# Side-chain replacements in a minibinder against ribonuclease H

Target, ribonuclease H: MSDSVEIYTDGACKGNPGPGGWGVLMVFKGVEKELWGGERETTNNRMELMAAIEGLKALKRECEVVLTTDSQYVMKGINEWMVNWKKRGWKTAAKEPVKNADLWMALDEQVNRHKVTWKWVRGHIGHPGNERADQLANRGVDEVRAQR

Starting minibinder: SKLEEAKREGKKLALKYVKEQLKKGIPPSLEEFLIKLARLITANFDEDLDMDDILDVMEYGKKMFYRFVKELSQ

Every structure and binding outcome described here was predicted by computer, and none was measured.

## Step 1: D52→N

Replacing D52 with asparagine, early in the binder's helix 3, greatly improved predicted binding. The aspartate had lain against target L59 and K60, with a hydrogen bond to the K60 backbone and a salt bridge to R61. Asparagine kept the K60 contacts and added a hydrogen bond to the backbone of target A58. Binder E59 took over the pairing with R61, while binder D50 lost its salt bridge to K60.

An amide can donate hydrogen bonds to backbone carbonyls, which a charged carboxylate cannot, so it probably suited this exposed stretch of target main chain better. The variant became the working design.

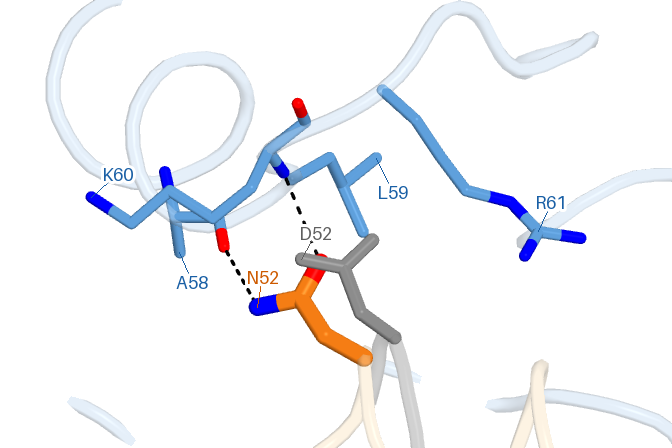
D52→N, with the old side chain in gray, the new one in orange, and target A58, L59, K60 and R61 in blue. Throughout, dashed lines are the polar contacts of just the one model drawn; some don't hold up in repeat predictions, and the text doesn't count them.

## Step 2: E31→D

Shortening E31 to aspartate in the binder's helix 2 left predicted binding essentially unchanged. The glutamate had rested on target M1 and hydrogen-bonded to its backbone, whereas aspartate hardly reached it. Those contacts were apparently dispensable, at least with the negative charge preserved. The working design kept E31.

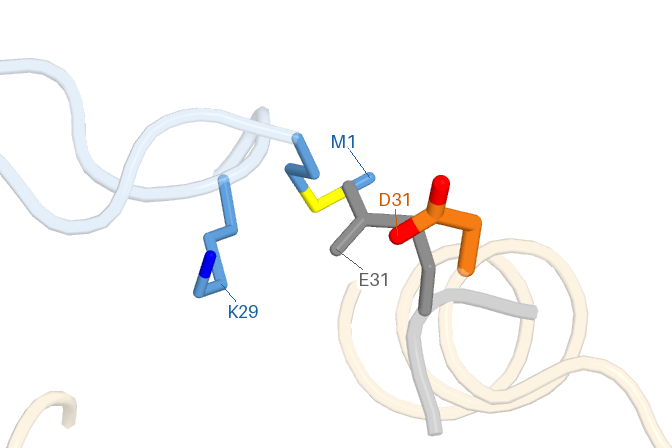
E31→D beside target M1 and K29.

## Step 3: M51→L

M51→L, in the binder's helix 3, was predicted to diminish binding sharply. Methionine had nestled among target M26, V27, F28, K33 and L59, and of these leucine retained only M26 and K33. Binder L34 also lost contact with target K29, as did binder I54 with target K33.

Both side chains are hydrophobic, so the likely difference was shape: the shorter, branched leucine could not reach where the slender, flexible methionine had. M51 stayed.

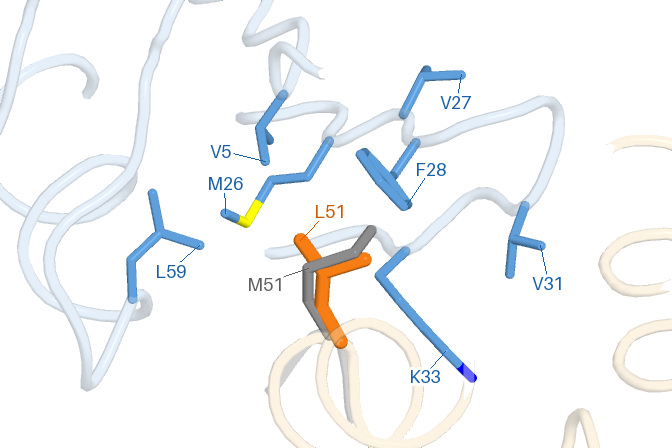
M51→L among target V5, M26, V27, F28, V31, K33 and L59.

## Step 4: T42→V

With T42→V in helix 2, the binder was about level with the working design by the score. Threonine had only grazed target V31, and exchanging its hydroxyl for a methyl group let the side chain settle against that residue. The added hydrophobic contact seemed too minor to matter, and the replacement was not kept.

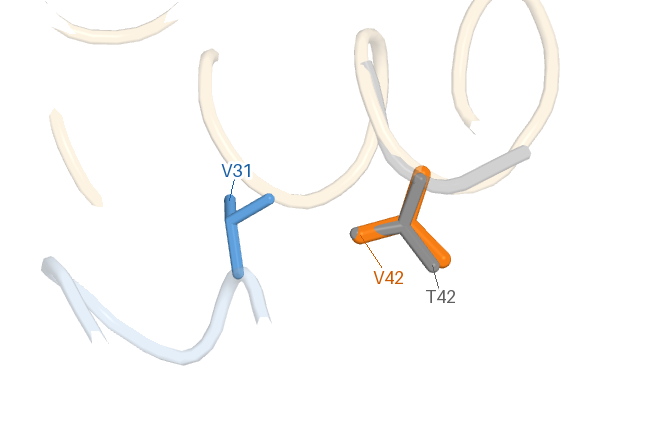
T42→V next to target V31.

## Step 5: N52→I

Isoleucine in place of binder N52 was expected to hurt binding badly. It lay against target L59, K60 and R61, but its hydrocarbon side chain could not reproduce the hydrogen bonds to the A58 and K60 backbone. The salt bridge from binder E59 to target R61 also disappeared. Covering polar backbone groups without offering them a partner was probably costly, and N52 was retained.

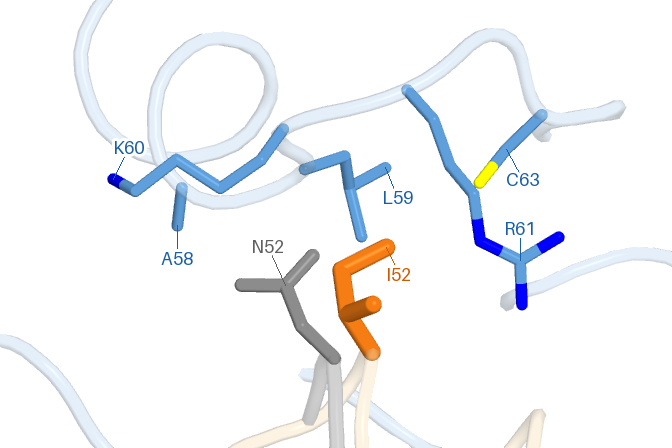
N52→I with target A58, L59, K60, R61 and C63.

## Step 6: E31→W

Predicted binding was reduced when binder E31 became tryptophan. Despite its size, the indole found no stable contact with the target, so nothing replaced the glutamate's interactions with target M1. Aspartate had given up most of those at no cost, which suggested that the lost charge or the added hydrophobic bulk was responsible. The variant was set aside.

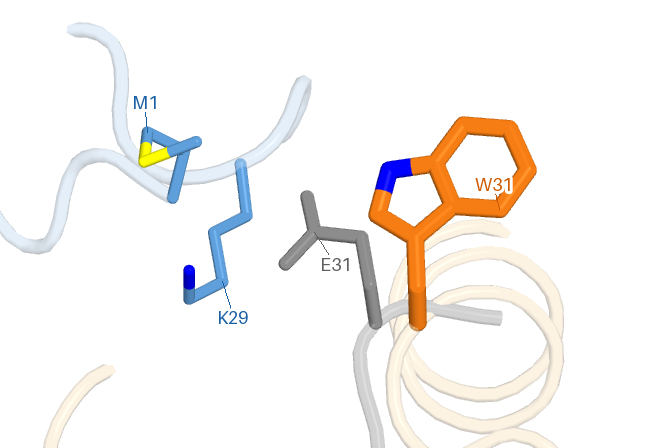
E31→W near target M1 and K29.

## Step 7: E31→V

Valine at the same binder position, E31→V, was far inferior to the working design by the score. The variant could not be placed reliably on the target, leaving no new contacts to compare with the glutamate's hold on target M1. Valine removes the charge, and its β-branched side chain is a poor helix former, but either explanation remained conjecture. E31 stayed in place.

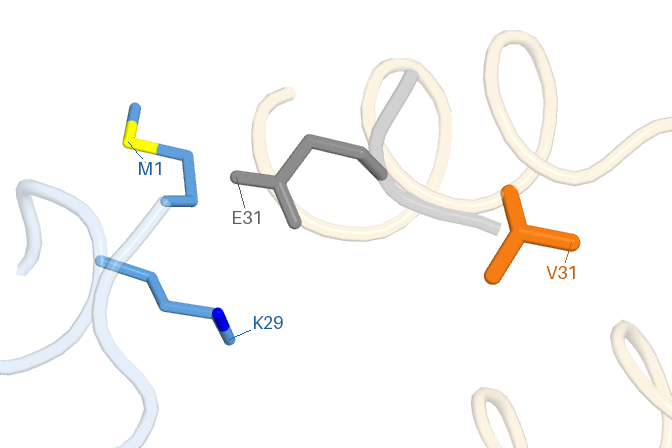
E31→V, with the variant superimposed on the working design's pose, beside target M1 and K29.

## Step 8: N52→Q

Lengthening binder N52 to glutamine was predicted to diminish binding. The amide still hydrogen-bonded to the target backbone, but its partners shifted from A58 and K60 to K60 and R61. It now leaned on R61, whose salt bridge with binder E59 was lost. An amide alone was apparently insufficient, and the extra methylene may have carried it out of register. The working design kept asparagine.

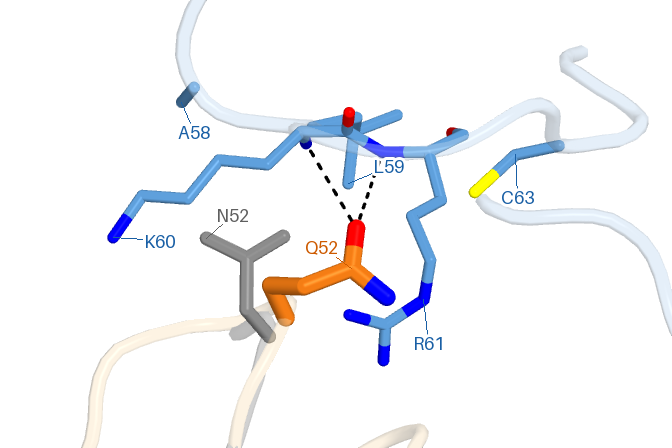
N52→Q alongside target A58, L59, K60, R61 and C63.

## Step 9: E31→Y

The binder replacement E31→Y was expected to hurt binding. Tyrosine still rested on target M1 but made no hydrogen bond to its backbone, and elsewhere binder E59 lost its pairing with target R61. The variant was not adopted.

Tryptophan, valine and tyrosine had all fared poorly where aspartate was tolerated. The simplest reading was that an acidic side chain mattered more here than contact with M1.

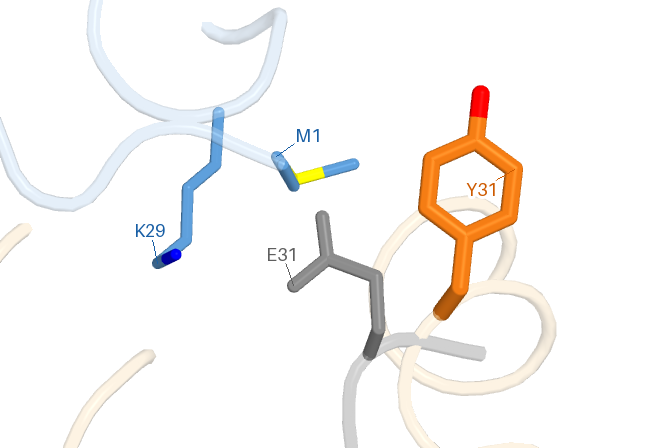
E31→Y with target M1 and K29.

## Step 10: N52→M

Methionine in place of binder N52 was inferior by the score. Like isoleucine, it traded the hydrogen bonds with the target's A58 and K60 backbone for packing along L59, K60 and R61, and the bridge from binder E59 to R61 was again absent. Its flexibility may explain why the penalty was smaller than for isoleucine, but nonpolar contact still seemed a poor substitute for the amide. N52 remained.

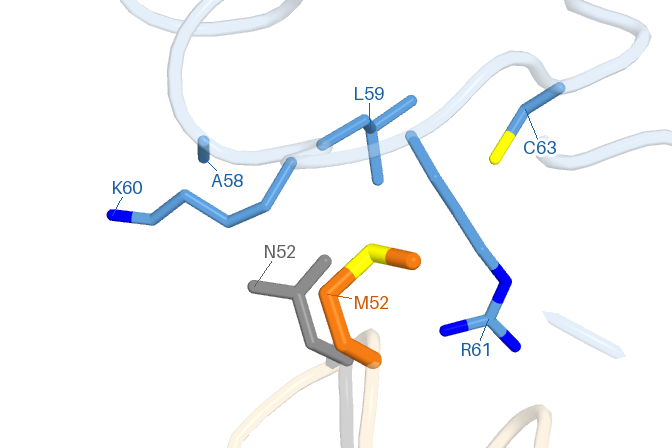
N52→M beside target A58, L59, K60, R61 and C63.

## Step 11: N52→Y

Predicted binding was greatly reduced by N52→Y in the binder. No dependable arrangement of the complex emerged, so contacts could not account for the result. Plausibly the ring was too large for a site where asparagine had sat close against the target backbone. The working design stood as it was.

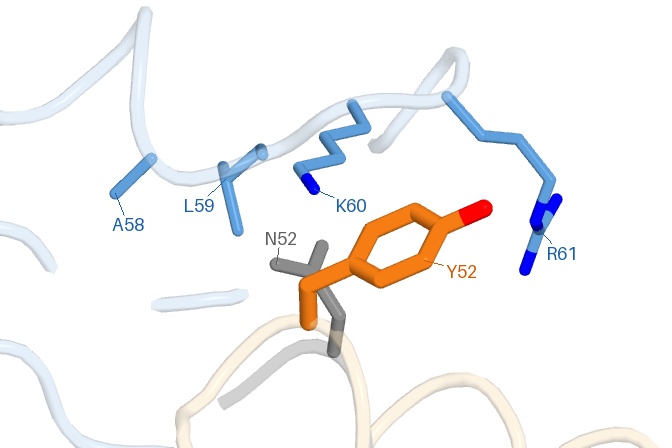
N52→Y shown with target A58, L59, K60 and R61.

## Step 12: M58→F

Farther along the binder's helix 3, M58→F was predicted to boost binding. In the working design, methionine had contacted only target F28. Phenylalanine kept that contact and extended across target K29 and V31, while binder L55 came to rest against target R61.

The broad, rigid ring probably covered more of this patch, where an aromatic ring, a valine and the aliphatic stem of a lysine all offer nonpolar surface. F58 joined N52 in the working design.

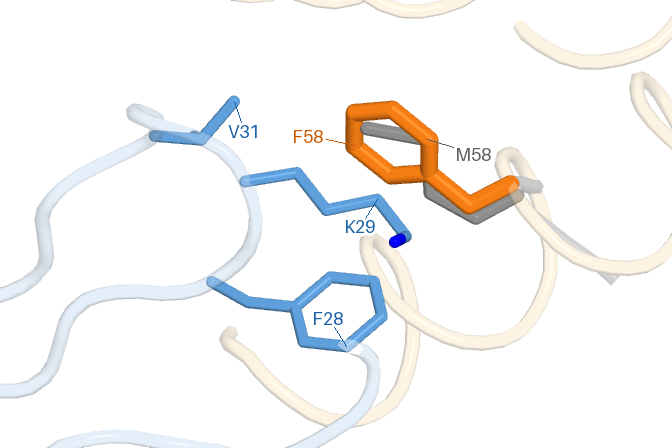
M58→F against target F28, K29 and V31.

## Step 13: I35→E

I35→E, in the binder's helix 2, made no appreciable difference to predicted binding. Glutamate lay against target M1 just as isoleucine had. Tolerance of so large a chemical change suggested a peripheral, partly solvated position. The working design retained I35.

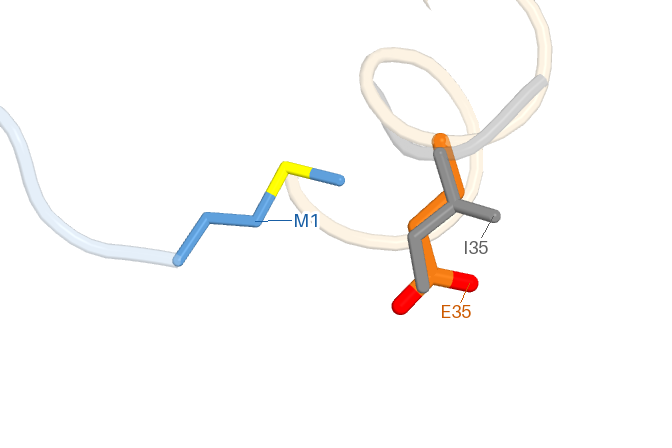
I35→E next to target M1.

## Step 14: L34→E

At the neighbouring binder position, L34→E was expected to help binding. Leucine had offered target K29 only nonpolar contact. Glutamate preserved the packing and added a salt bridge to the same lysine.

The gain likely came from matching both parts of that side chain, with methylenes against its stem and a carboxylate at its charged tip. E34 was carried into the working design.

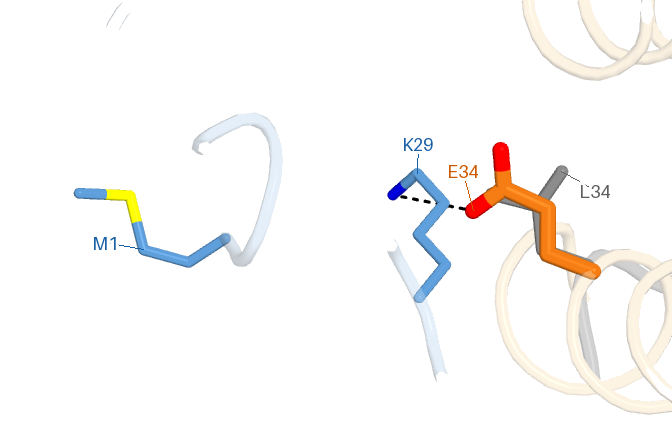
L34→E near target M1 and K29.

## Step 15: K62→E

Reversing a charge in the binder's helix 3 with K62→E left predicted binding about where it was. Lysine had merely brushed target D3, and glutamate made no lasting contact with the target. The position seemed too far toward the rim for either charge to count, and K62 was kept.

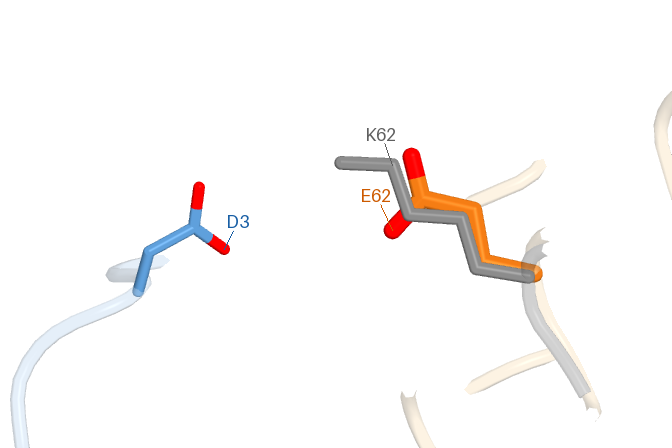
K62→E with target D3.

## Step 16: T42→K

T42→K, in the binder's helix 2, was expected neither to help nor to hurt. Threonine had been at the limit of contact with target V31, and lysine only skimmed G30 and V31, neither of which offers a charged partner. Together with the valine result, this suggested that the position contributed little. The replacement was not taken up.

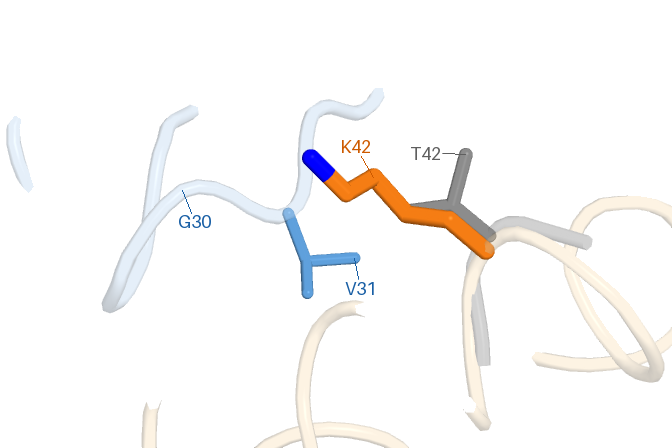
T42→K beside target G30 and V31.

## The final design

The best design overall was the one from step 14, carrying D52→N, M58→F and L34→E. It was far superior to the starting minibinder by the score, and its interface was predicted with confidence.

Final sequence: SKLEEAKREGKKLALKYVKEQLKKGIPPSLEEFEIKLARLITANFDEDLDMNDILDVFEYGKKMFYRFVKELSQ

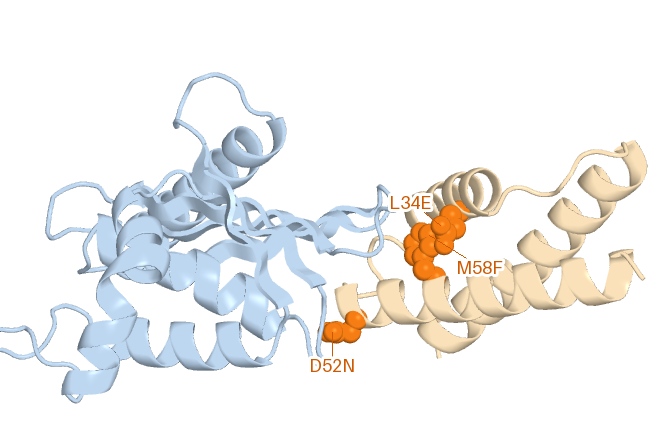
The final complex, with the target in pale blue, the binder in pale orange, and the side chains that differ from the start as orange spheres.

## What this target wants from a binder

The predictions favored a hydrophobic face on binder helix 3, laid over the target strands around F28 and V31. Position 51 was best served by the reach of methionine, and position 58 by a phenylalanine ring. Between them, binder I54 contacted target V31 and K33, and binder L55 contacted target V5 and F28, although neither was varied.

Around that core, the predictions favored well-placed polar groups: asparagine at binder position 52 for the backbone of target A58 and K60, and glutamate at position 34 for target K29. The final model also paired binder D56 and E59 with target R61. Target K33 was held by backbone hydrogen bonds from binder loop residues D46 and L49 and by a salt bridge from D46. The contributions of those R61 and K33 partners were not tested directly.

The predictions disfavored leucine at binder position 51, and aspartate, glutamine, or a hydrophobic or aromatic residue at 52. They also disfavored exchanging the acid at position 31 for valine or an aromatic ring. Positions 35, 42 and 62 were indifferent to the replacements tried, so the predicted gains lay in matching side-chain length, shape and charge to the target's F28–V31 patch and A58–R61 segment.